Designing a minibinder for a mycobacterial DUF3060 domain-containing protein

This site on the DUF3060 domain-containing protein from Mycobacterium sp. poses a problem of mixed chemistry. Its strands and neighbouring helix set nonpolar side chains among hydroxyls and charges, so a binder must cover greasy patches while finding partners for the polar groups it buries. Every gain, loss or lack of change described here, like every structure, is computed rather than measured.

Target sequence: MKRTLPYRALAACAIAIPFTVAAGAPTGQAKNGDTHITGEGVEQTIDCNGATLLVDGTRTTVNALGTCWAVTVMGSGHTVVADNVVHDITVYGSNESVFYKGGQPIVWDRGRELGMTNRISQVAG

Starting binder, 68 residues: MKKMEVIYESKRYKLVFVEENGKKMYIIYRKDKNGNYEEVSKYIVDVPSSQDRRVMKEMAERYEKYDQ

Initially, the binder meets the target mainly through its helix, from D52 to Y66, along with Y43 on its fourth strand. Each trial starts from, and is compared with, the best design so far.

1. Mutant E to V at position 58 has diminished predicted binding and is discarded. The helix glutamate forms a hydrogen bond with target Y92 and a salt bridge with target R110. Valine can do neither, which may explain why the variant has no reliable placement.

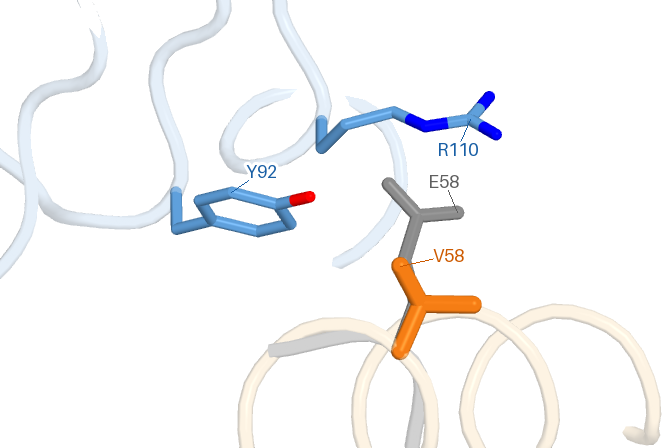
E to V at position 58, overlaid on the earlier pose, with the old side chain gray, the new one orange, and target Y92 and R110 blue. In every panel, a dashed line is a polar contact in that particular model; the text follows the consensus of the predictions, so the two can differ.

2. The thing to know about Y to V at position 43 is that it strengthens the predicted interaction. The strand tyrosine rests against target L114 and M116, whereas valine makes no consistent contact. The contacts do not explain the gain, but the change is carried forward.

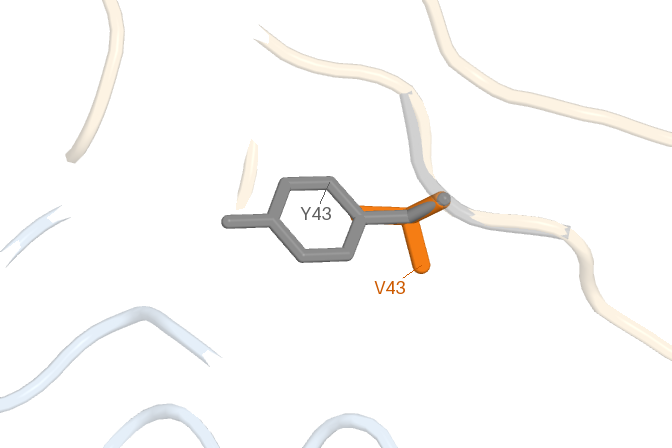
Y to V at position 43, with the old binder overlaid on the new pose.

3. If we introduce R to H at position 30 and E to M at position 38, we see steady predicted binding. Both lie on strands. Position 30 loses a salt bridge to target D56, apparently a dispensable one, and position 38 has no lasting contact either way. Neither change is kept.

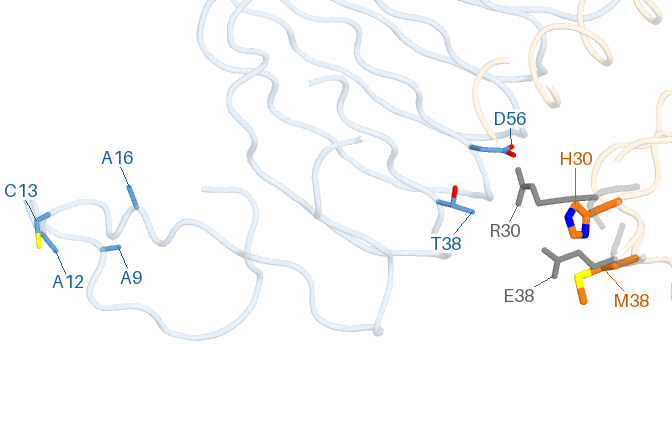
R to H at position 30 and E to M at position 38, with target residues including T38 and D56.

4. With Y to N at position 66, predicted engagement fades sharply, and the change is dropped. The helix tyrosine lies against target T52 and L54, its backbone hydrogen bonding to target H36. The variant cannot be placed reliably, perhaps because asparagine is too small and polar to cover this patch.

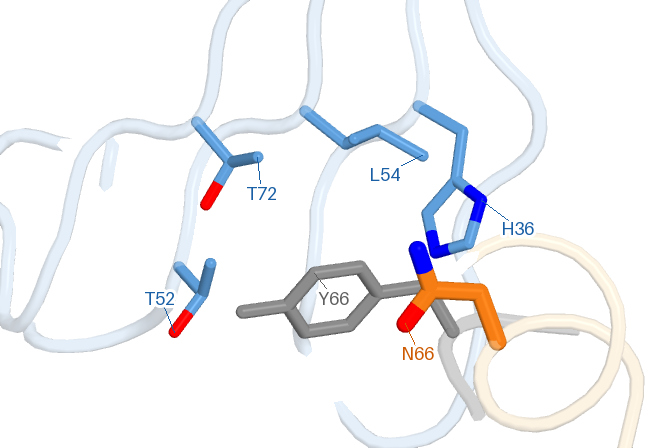
Y to N at position 66, with target H36, T52, L54 and T72.

5. Mutant Y to L at position 37 preserves predicted binding and is not adopted. Neither side chain at this strand position holds the target. The binder shifts and its R30 loses the salt bridge to target D56, again without evident cost.

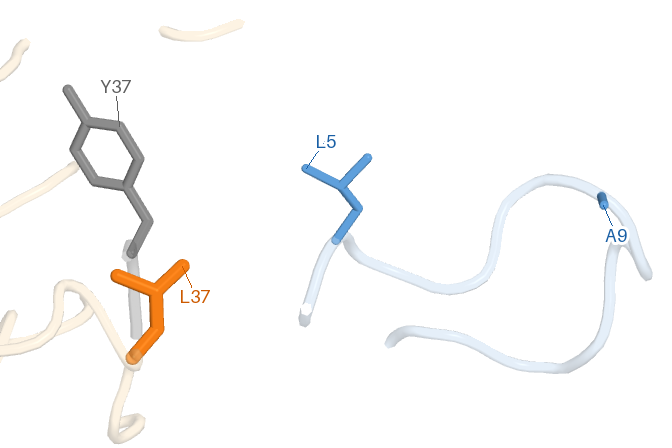
Y to L at position 37, with target L5 and A9.

6. The thing to know about Y to F at position 63 is that it greatly weakens the predicted interaction. This helix tyrosine contacts target M74 and hydrogen bonds to target D56. Phenylalanine lacks only the hydroxyl, yet no dependable pose emerges, suggesting that the bond matters. Tyrosine stays.

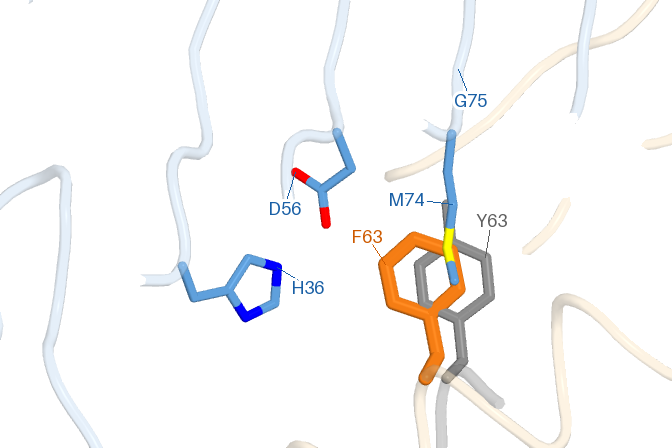
Y to F at position 63, with target H36, D56 and M74.

7. If we introduce E to W at position 38, we see looser predicted binding. Unlike glutamate, tryptophan reaches target F19, but the binder shifts, parting its R30 from target D56 and its M59 from target M74. The rearrangement seems to cost more than the new contact repays, and glutamate stays.

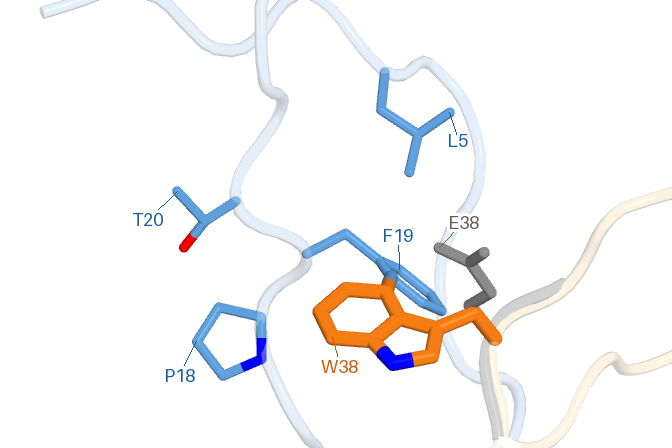
E to W at position 38, with the old binder overlaid on the new pose, near target P18, F19 and T20.

8. With V to I at position 55, predicted engagement intensifies, and the change is kept. The helix valine sits against target R110, E113 and L114, and isoleucine also reaches target Y92. Its extra carbon probably fills the space better, although binder M56 loses contact with target L114.

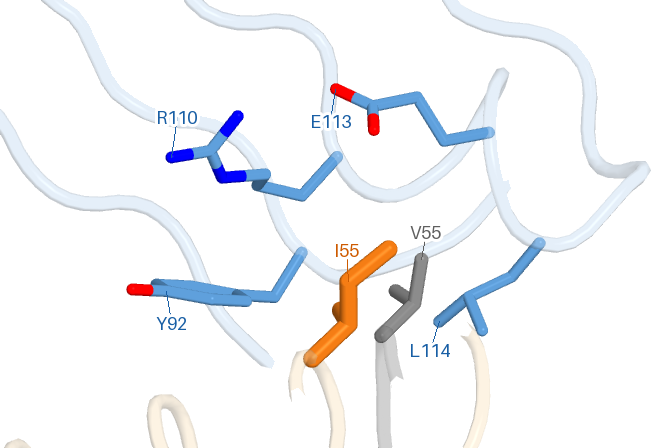
V to I at position 55, with target Y92, R110, E113 and L114.

9. Mutant D to G at position 67 has enhanced predicted binding and is carried forward. In the terminal loop, aspartate grazes target H36, while glycine brushes target A30, K31, H36 and L54. The pose shifts, and binder E64 and Q68 gain backbone hydrogen bonds with target K31 and H36, respectively. Glycine's flexibility may permit these bonds, outweighing the approach of binder R12 to the similarly charged target K31.

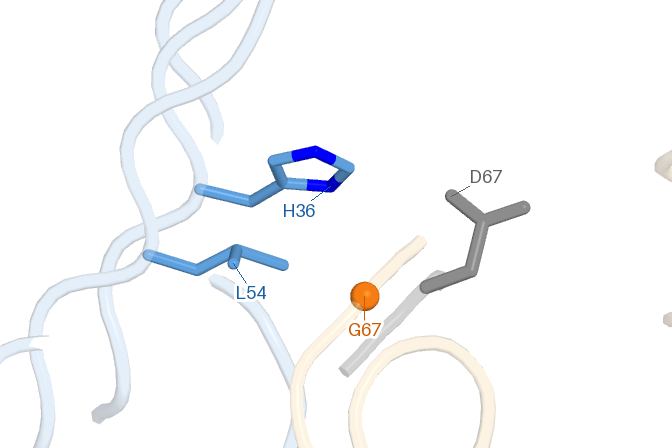
D to G at position 67, with target H36 and L54.

10. The thing to know about Q to M at position 68 is that it greatly weakens the predicted interaction. The terminal residue trades its backbone hydrogen bond with target H36 for contacts with target L54, V55, D56 and M74. The binder moves, its I55 leaving target Y92 and its R62 losing a salt bridge to target D88. Methionine may pull the helix out of position, and it is discarded.

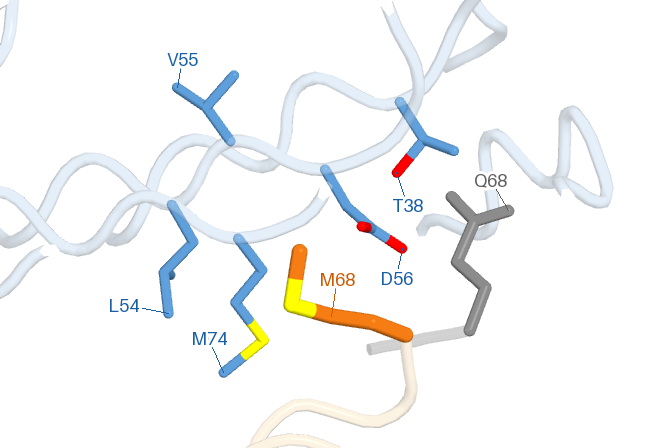
Q to M at position 68, with the old binder overlaid on the new pose, near target L54, V55, D56 and M74.

11. If we introduce Y to D at position 66, we see much looser predicted binding. The ring's packing against target T52 and L54 gives way to glancing contact with target H36 and L54 in a different pose. A short, charged side chain probably suits this patch poorly, and tyrosine stays.

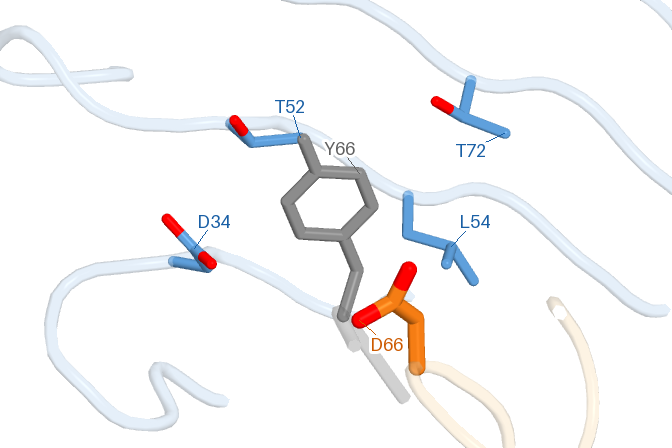
Y to D at position 66, with target D34, T52 and L54.

12. With I to Q at position 55, predicted engagement fades sharply, and isoleucine is retained. It nestles among target Y92, R110, E113 and L114, whereas the glutamine variant finds no convincing placement. Despite the nearby charges, this niche appears to prefer hydrocarbon to an amide.

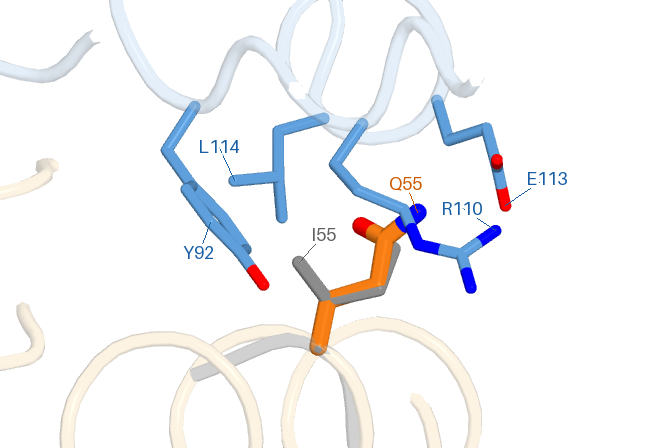
I to Q at position 55, overlaid on the earlier pose, with target Y92, R110, E113 and L114.

13. Mutant Y to V at position 63 has greatly diminished predicted binding and is dropped. Valine still touches target M74 but cannot hydrogen bond to target D56, and the shifted binder loses the backbone bonds at its E64 and Q68. As with phenylalanine, nonpolar character alone seems insufficient.

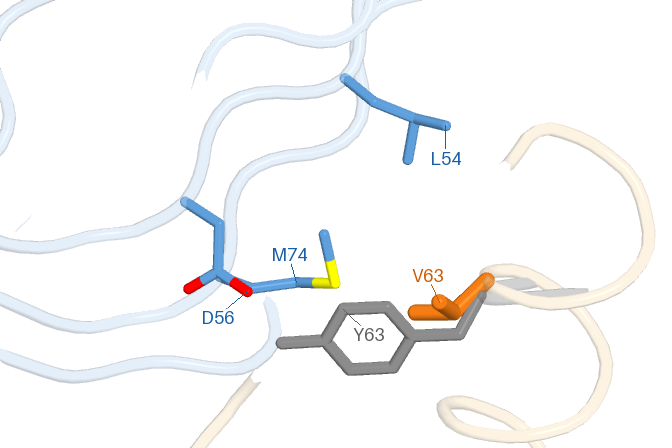
Y to V at position 63, with target L54, D56 and M74.

14. The thing to know about Y to F at position 66 is that it leaves the predicted interaction essentially alone. Phenylalanine covers target T52 and L54 as tyrosine does, suggesting that the ring does the work here. With no clear gain, tyrosine stays.

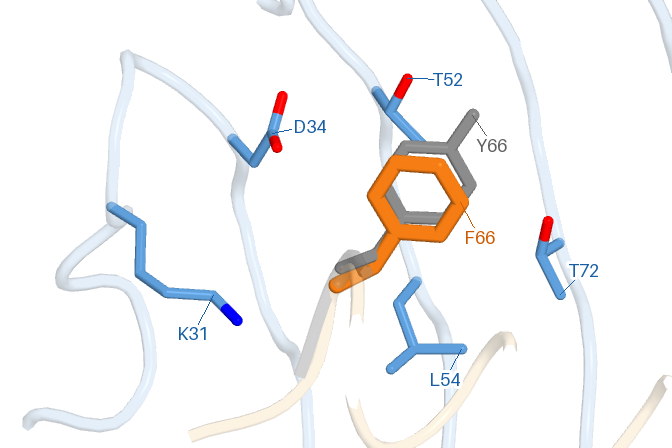
Y to F at position 66, with target residues including T52 and L54.

15. If we introduce V to Y at position 43 and Q to L at position 51, we see tighter predicted binding, and both are kept. The restored tyrosine meets target L114 and M116, while helix position 51 exchanges a hydrogen bond to target E113 for a faint contact. The pose shifts, and binder D52 leaves target L114. Added nonpolar contact may help, but neither change earns the credit alone, especially as removing this tyrosine is favorable in trial 2.

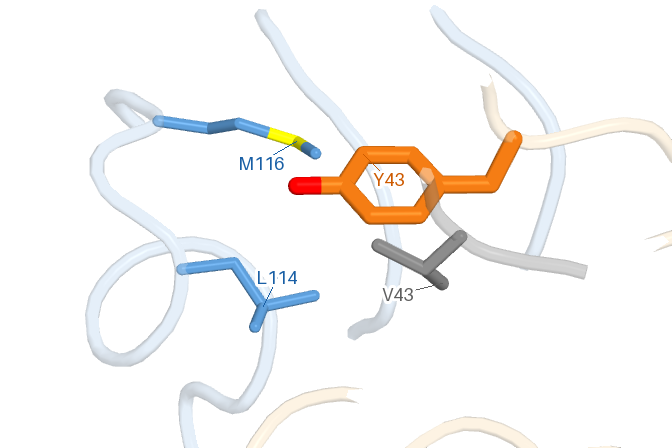
V to Y at position 43, with target L114 and M116.

16. With S to T at position 41 and E to Y at position 58, predicted engagement fades sharply, leaving no trustworthy pose. The strand serine has no regular contact, whereas the glutamate bonds to target Y92 and R110. Losing those bonds is a plausible cause, though the changes are not tested separately. Both are dropped.

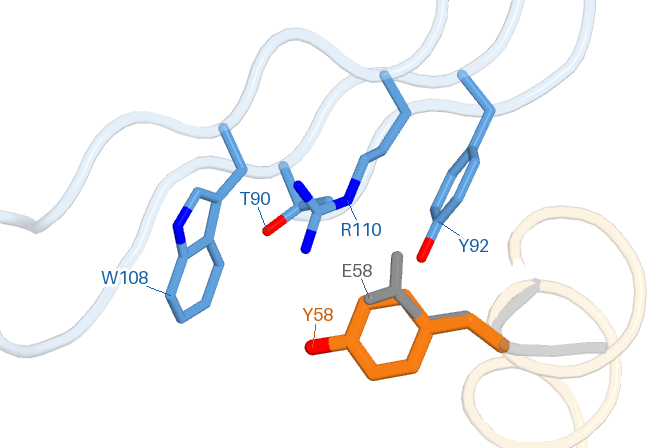
E to Y at position 58, overlaid on the earlier pose, with target Y92, W108 and R110.

17. Mutant Y to N at position 66, now in a different background, has greatly diminished predicted binding and is discarded. Without the ring against target T52 and L54, placement is again uncertain. The intervening changes apparently cannot compensate.

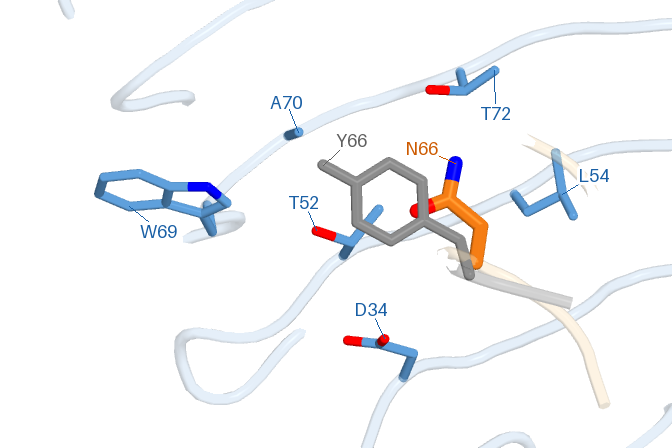
Y to N at position 66, overlaid on the earlier pose, with target residues including T52 and L54.

18. The thing to know about E to Y at position 58 with K to Y at position 65 is that the pair greatly weakens the predicted interaction. The helix lysine only skims target D34, so the lost glutamate salt bridge to target R110 is the likelier, though unproven, cause. No reliable pose results, and neither change is kept.

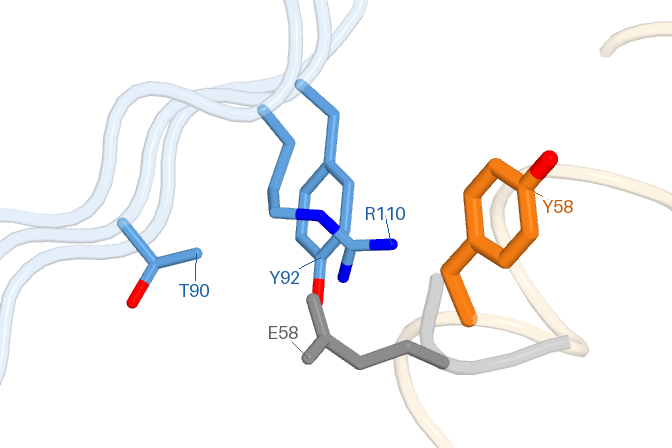
E to Y at position 58, with target T90, Y92 and R110.

The best design overall comes from trial 15 and is predicted to bind far better than the start. It carries Q to L at position 51, V to I at position 55 and D to G at position 67, with tyrosine restored at position 43.

Final sequence: MKKMEVIYESKRYKLVFVEENGKKMYIIYRKDKNGNYEEVSKYIVDVPSSLDRRIMKEMAERYEKYGQ

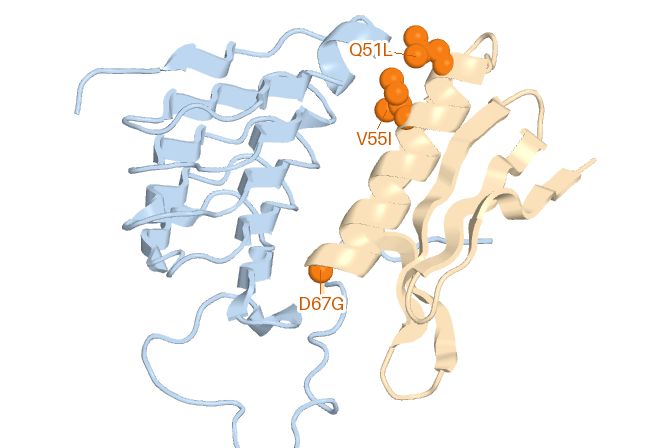
The final complex, with the target pale blue, the binder pale orange and side chains that differ from the start as orange spheres.

Against this target, the predictions favor a binder helix that combines polar bonds with close packing. Its polar anchors are glutamate at 58, facing target Y92 and R110, and tyrosine at 63, offering its hydroxyl to target D56. Packing calls for a branched hydrocarbon at 55, with isoleucine preferred to valine, and an aromatic ring at 66 over target T52 and L54. Binder M59, against target M74 and Y92, and binder R62, bonded to target T72, D88, T90 and Y92, also carry the modelled interface, though neither is varied.

At the edges, the predictions favor glycine at 67, glutamine over methionine at 68, and tyrosine at 43 together with leucine at 51. They disfavor removing the charge at 58 or the hydroxyl at 63, placing an amide at 55 or a small polar side chain at 66, and adding greasy contacts at 38 or 68 that displace existing ones.